A tryptophan, with arginines close by on the same helix, marked the binding site on the target, an HTH merR-type domain-containing protein from Sphingomonas. Every structure and outcome described here was computed, so each is a plausible prediction that no experiment has checked.

Target sequence: MSDPLGYHEPEAARILGVAPRTLRRWRQNGAVSYSLTPGGRVRYSDEDLRQLRSRMRVSATVGHTMPPMA

Starting binder, a 75-residue helical miniprotein: PSDRDIVDMLIATGYSLADELEARPSPRQLREIAEDIAEFERLVENAERYVGDPAARRGMRRFVERHRAVLAAAQ

In silico complex, binder last:
């Protein structure tokens, strides 16, 4: 079993453009997939972040780029 | 993934922030929650631009109003 490469929560939150506490709330509410290291620490893979970004996306019927999340 | 996914995420976040406000936060915790509420409001505003379902927009907005009322009472 290989050790997963992933972002710890502050890094993942920075990549997503949200506060770490917001990402924690989403994790605790089941909104984002994550992994645990052998020591029990939360990690997010690139795929986890990609899936969360997909869930954050608002469907656009006209194909315009979505506004920034700031 | 759909408009419902972001709405569901924001509704859950709204409940979490409301619960944290009700848990008698310290002054430092309250400042942190207020920052997170400001972020939540921006996320709701962005979602409202593109979410067509009026009930979904009302649901998110009720949390914005609830959070603002509790913050005003605490300050």
């Amino acid at each position: 079993m290989s050790d997963p490469l992933g972002y710890h929560e502050p890094e993942a939150a920075r990549i997503l453009g949200v506060a770490p506490r917001t990402l924690r709330r989403w994790r605790q509410n089941g909104a984002v997939s994550y992994s645990l290291t052998p020591g029990g620490r939360v990690r997010y893979s690139d795929e986890d972040l990609r899936q969360l970004r997909s869930r954050m996306r608002v469907s656009a019927t006209v194909g315009h780029t979505m506004p920034p999340m700031a | 993934p759909s408009d419902r996914d972001i709405v569901d995420m924001l509704i859950a976040t709204g409940y979490s922030l409301a619960d944290e406000l009700e848990a008698r936060p310290s002054p430092r915790q309250l400042r942190e929650i207020a920052e997170d509420i400001a972020e939540f409001e921006r996320l709701v505003e962005n979602a409202e631009r593109y979410v067509g379902d009026p009930a979904a927009r009302r649901g998110m907005r009720r949390f914005v109003e609830r959070h603002r009322a509790v913050l005003a009472a605490a300050q």

The binder's first helix lay across the target's Trp26, and its second presented acidic side chains to the target's Arg21 and Arg25. Each design was made from, and compared with, the best one so far, called the template.

The first mutation, N46Q, lengthened a second-helix asparagine that had no stable contact with the target. Predicted binding was reduced. Gln46 only grazed the target's Val58, and although the binder's Asp5 gained a salt bridge to Arg55, neither contact explained the decline.

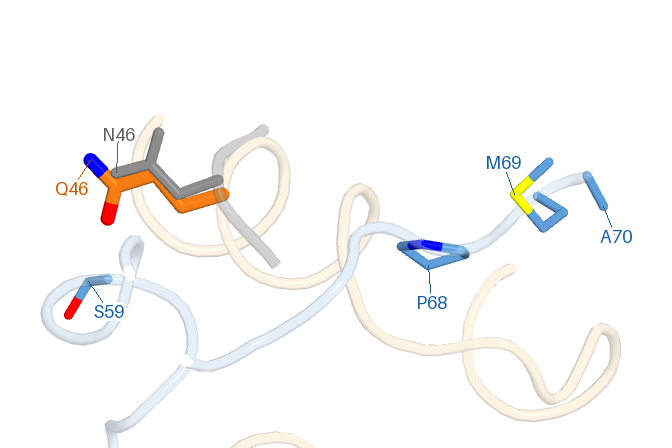
N46Q near target Ser59, Pro68, Met69 and Ala70, with the old side chain gray, the new one orange and target residues blue. These views use one predicted model apiece and draw its polar contacts as dashes; the text goes by what most predictions agree on, which may be fewer bonds.

L43K replaced the binder leucine that rested against the target's Trp26. This was expected to reduce affinity sharply, and no reliable binding geometry emerged. Lysine probably brought a charge to a spot where the indole needed nonpolar cover.

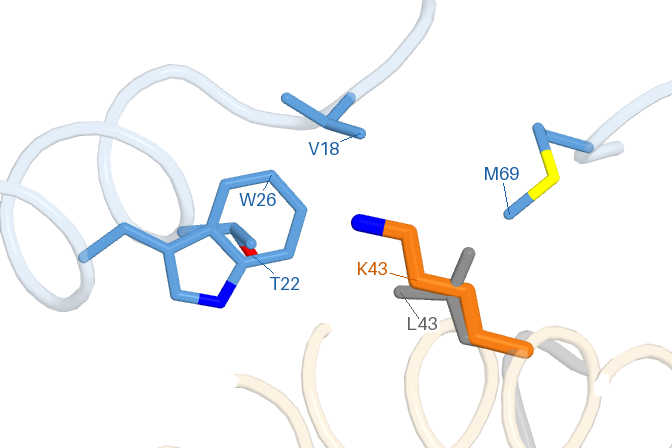
L43K laid onto the template's pose, with target Val18, Thr22, Trp26 and Met69.

In D5T/E35W/V51W, the binder's Asp5 had brushed the target's Arg55, Glu35 had formed a salt bridge with Arg21, and Val51 had made no lasting contact. Predicted binding fell steeply, and the binder could not be placed with confidence. Loss of the Arg21 pairing was a plausible cause, though no mutation was tested alone.

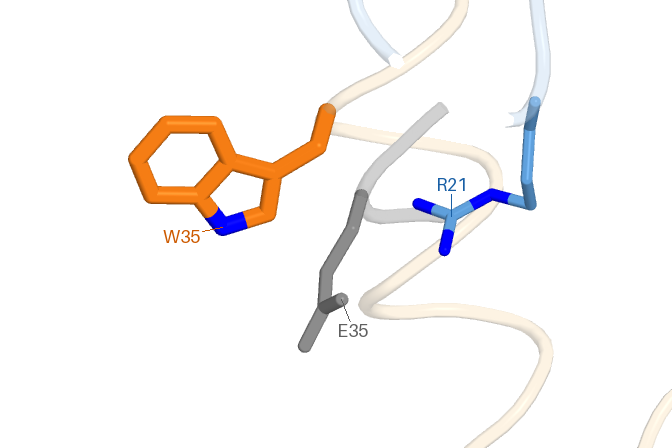
E35W beside target Arg21.

E32F put an aromatic ring in place of a binder glutamate that leaned on the target's Arg21. The result was a large drop in predicted affinity, with no dependable pose. A ring can stack on arginine, but this position seemed to prefer a negative charge.

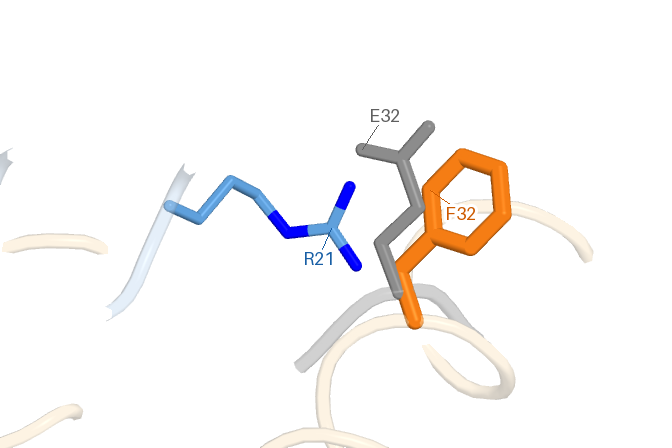
E32F superimposed on the template's pose, next to target Arg21.

Y15K changed a first-helix tyrosine that made no persistent contact with the target. Predicted binding was greatly improved, and this design became the template. Lys15 did not engage the target either, so its contacts offered no explanation; an indirect effect on how the helices sat was possible.

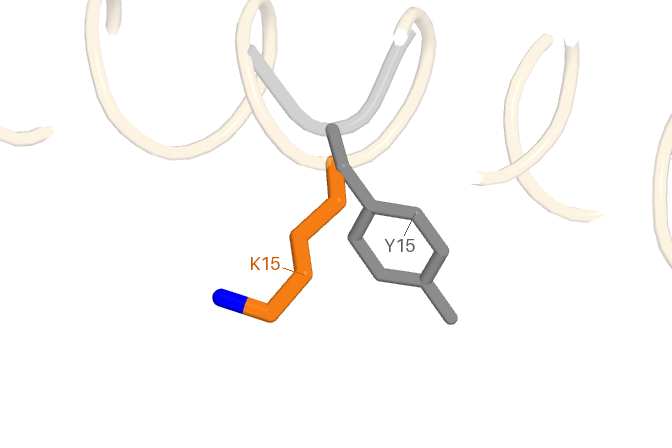
Y15K, with no target residue near enough to draw.

Y50Q removed a binder tyrosine that, in this template, hydrogen-bonded to the backbone of the target's Met56 and lay against Arg57. The change was expected to reduce affinity substantially. Gln50 instead touched Val58 and bonded to its backbone, while the binder shifted, losing the contact of its Asp5 with Arg55 and the bond from its Ser16 to Asn29. The ring may have helped set the register of the whole interface.

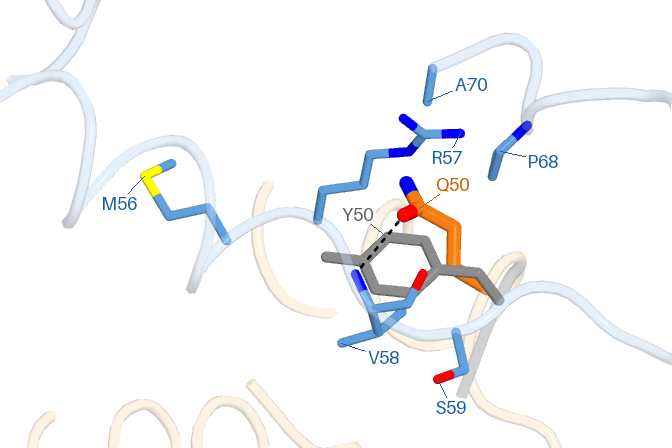
Y50Q with the old binder laid onto the new pose, showing target Met56, Arg57, Val58 and Ser59.

E39D shortened a binder glutamate that nestled against the target's Val18 and Thr22 and hydrogen-bonded to Thr22 and the Ala19 backbone. Predicted binding was much reduced. Asp39 touched Ala19 but kept neither bond, suggesting that the carboxylate needed glutamate's reach. The binder's Leu43 gained contact with Val18, but its Asp5, Ser16 and Asp36 lost interactions with Arg55, Asn29 and Arg25, respectively.

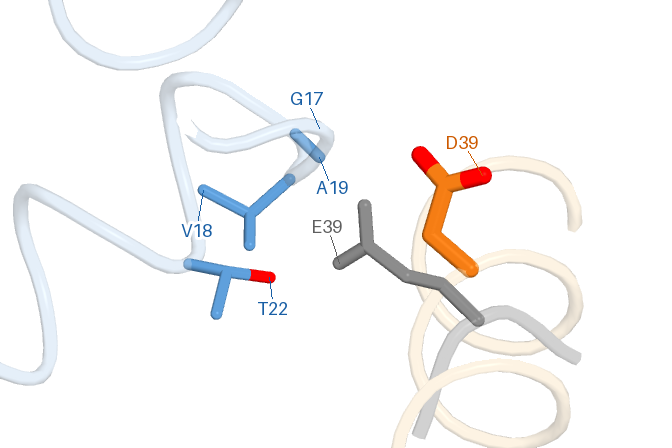
E39D among target Gly17, Val18, Ala19 and Thr22.

T13E/D36Q/E39D combined that shortening with changes to the binder's Thr13, which hydrogen-bonded to the target's Trp26, and Asp36, which formed salt bridges with Arg21 and Arg25. Modelled affinity dropped a long way, and the complex had no well-defined arrangement. E39D had been costly alone; neutralizing position 36 and putting a charge beside the indole may have added to the damage.

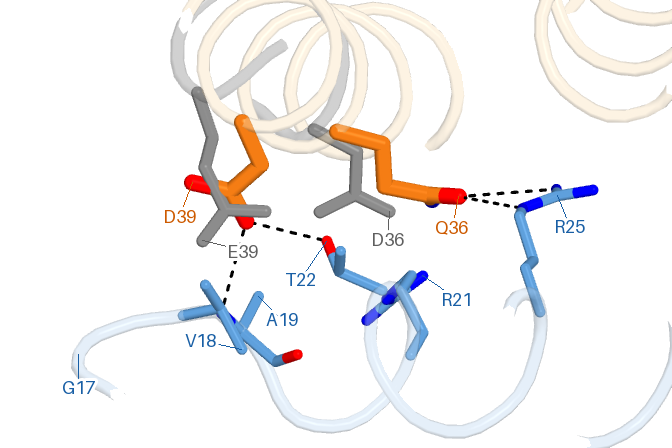
E39D and D36Q, with target Val18, Ala19, Arg21, Thr22 and Arg25.

D36W altered only the binder aspartate paired with those arginines. It was expected to reduce affinity severely, and left no trustworthy pose. Tryptophan presumably both removed the countercharge and crowded the arginine side chains.

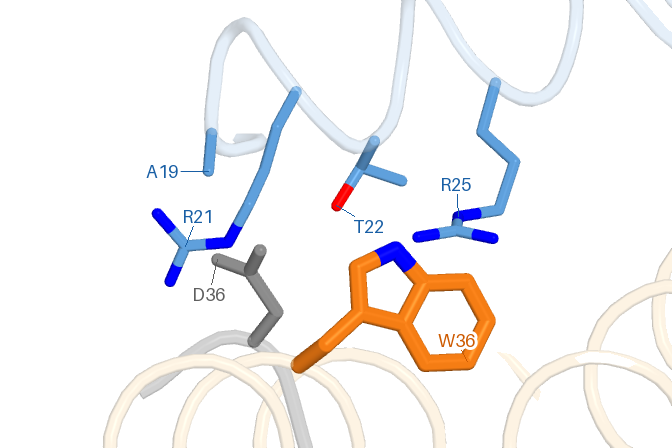
D36W near target Ala19, Arg21, Thr22 and Arg25.

D5E extended the binder aspartate that lay against the target's Arg55. Predicted binding was improved, and the mutation joined Y15K in the template. Glu5 kept the contact and added a salt bridge, probably because the extra methylene brought its carboxylate within comfortable reach of the guanidinium.

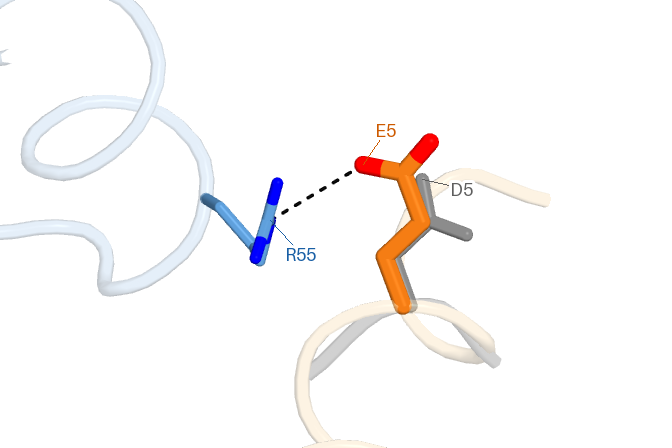
D5E beside target Arg55.

N46Y replaced the binder's Asn46, which by now hydrogen-bonded to the backbone of the target's Met56. A large loss of predicted affinity followed, and the binder's position became uncertain. The lost bond or the ring's bulk might have mattered in this template, but there were no reliable contacts to confirm either.

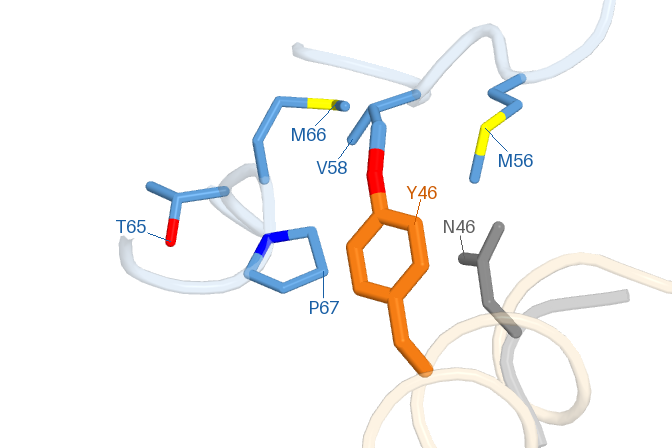
N46Y with target Met56, Val58, Thr65, Met66 and Pro67.

I33L/E65D/H67N changed one residue on the binder's second helix and two on its third, none in regular contact with the target. Together they were expected to enhance affinity, and all were carried forward. Leu33 just skimmed the target's Arg25, while Asp65 and Asn67 stayed out of the interface. The contacts did not account for the gain, and no single mutation could be credited.

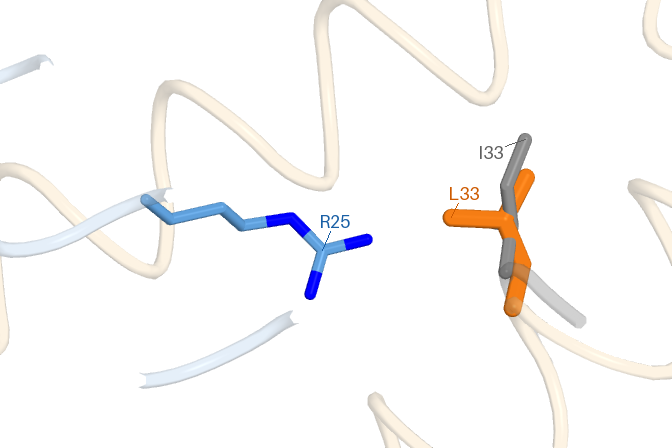
I33L near target Arg25.

E20D/D36P/N46D altered the binder's Glu20, paired with the target's Arg25; Asp36, paired with Arg21 and Arg25; and Asn46, which bonded to the Met56 backbone and touched Val62. Predicted binding was greatly reduced, with no settled pose. Proline was a likely contributor, since it removes the charge and disturbs a helix, but the effects could not be separated.

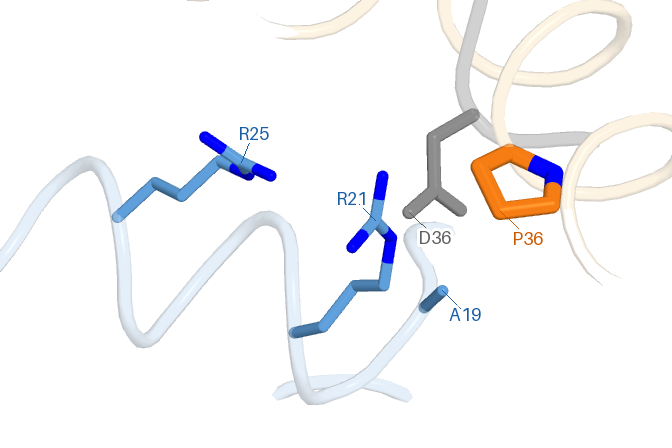
D36P with target Ala19, Arg21 and Arg25.

N46Y was then made in the updated template, where the binder's asparagine contacted the target's Met56 and Val62. Predicted binding was essentially unchanged, and the mutation was not kept. Tyr46 hydrogen-bonded to the backbone of the target's Arg57, while the binder's Tyr50 lost its bond to the Arg55 backbone, perhaps a roughly even trade. The cost of this ring apparently depended on the rest of the binder.

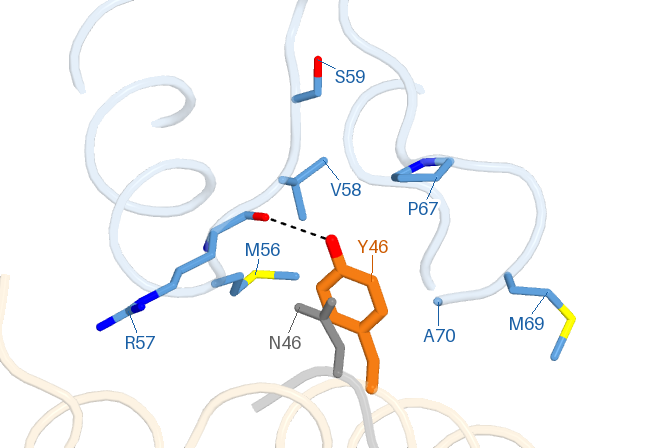
N46Y with target Met56, Arg57, Val58 and Ser59.

E5R/D36E/E39R changed the binder acids that engaged, in turn, the target's Arg55, the Arg21 and Arg25 pair, and the Ala19 and Thr22 site. This design was expected to reduce affinity markedly, and yielded no credible placement. Reversing two charges against an arginine-rich surface probably caused repulsion, leaving the effect of the milder D36E unknown.

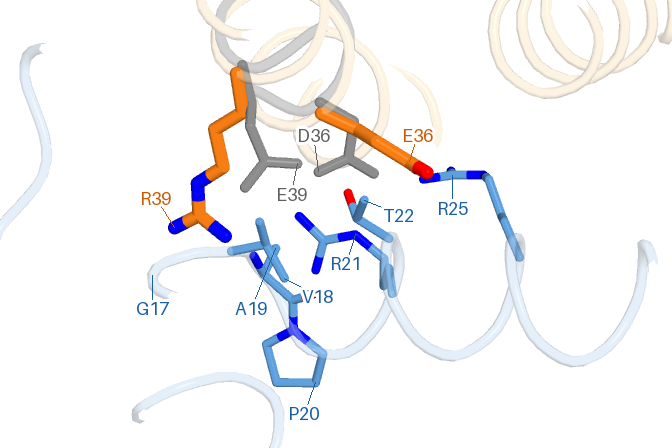
D36E and E39R laid onto the template's pose, with target Val18, Ala19, Arg21, Thr22 and Arg25.

T13V/E35Q/R49W replaced the binder's Thr13, hydrogen-bonded to the target's Trp26; Glu35, paired with Arg21; and Arg49, hydrogen-bonded to Thr61. Predicted binding was far weaker, and the pose was unresolved. Valine lacks the hydroxyl, glutamine the charge and tryptophan the guanidinium, so any of them could have contributed.

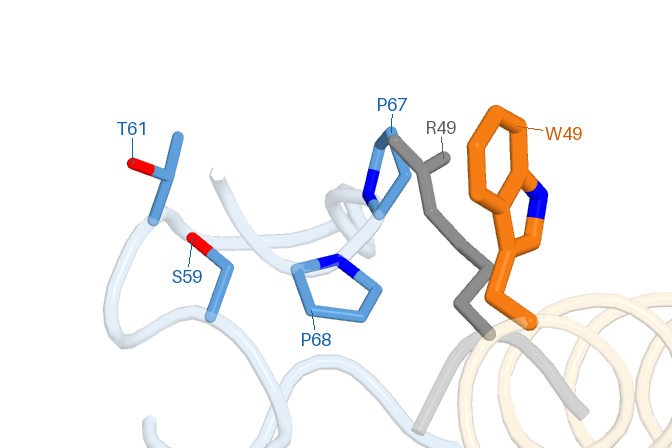
R49W near target Ser59, Thr61, Pro67 and Pro68.

M9K exchanged the binder methionine tucked against the target's Trp26, Ala31 and Leu52. Computed affinity declined heavily. Lys9 kept those neighbours, reached Met56 and bonded to the Ala31 backbone, and the binder's Pro1 picked up contacts with Gln51, Leu52 and Arg55. However, the binder's Glu5 let go of Arg55, and its Tyr50 lost the bond to Met56. Burying a charge in this nonpolar pocket probably cost more than the new contacts returned.

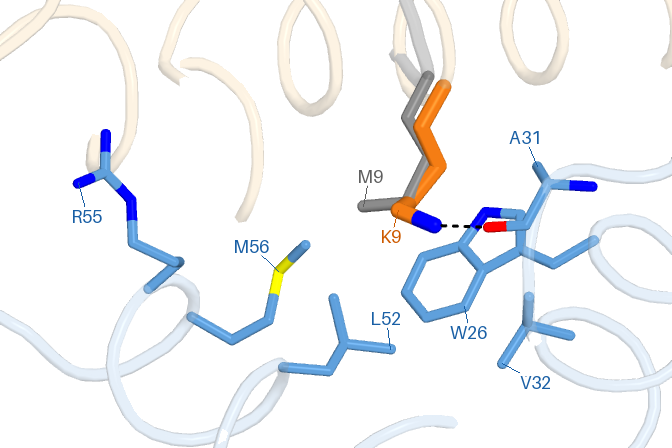
M9K among target Trp26, Ala31, Val32, Leu52, Arg55 and Met56.

The best design overall carried D5E/Y15K/I33L/E65D/H67N. Its interface was confidently modelled, and its predicted binding was greatly improved over the start.

Final sequence: PSDREIVDMLIATGKSLADELEARPSPRQLRELAEDIAEFERLVENAERYVGDPAARRGMRRFVDRNRAVLAAAQ

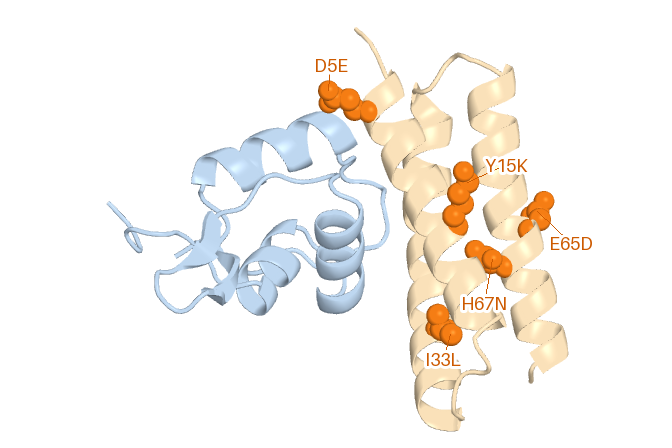
The final complex, with the target pale blue, the binder pale orange and the side chains changed by D5E/Y15K/I33L/E65D/H67N as orange spheres.

Against this target, the predictions favored an uncharged centre bordered by acids. The binder's Met9 and Leu43 covered the target's Trp26, and lysine was poorly tolerated at either position, while Thr13 offered the indole a hydrogen bond. Around them, the binder's Glu20, Glu32, Glu35 and Asp36 met the target's Arg21 and Arg25, with single mutations supporting acids over aromatics at positions 32 and 36. Length mattered too: glutamate was preferred to aspartate at position 39, facing Thr22 and the Ala19 backbone, and at position 5, facing Arg55. Along the target's stretch from Arg55 to Val62, the binder did best keeping Tyr50, and no replacement improved on Asn46.

The predictions therefore argued against charge in the centre, against bulky or positive replacements for the acids, and against shortening Glu39. They also favored Lys15 and the combination of Leu33, Asp65 and Asn67, so positions with little or no target contact were worth varying, even though the reasons remained unclear.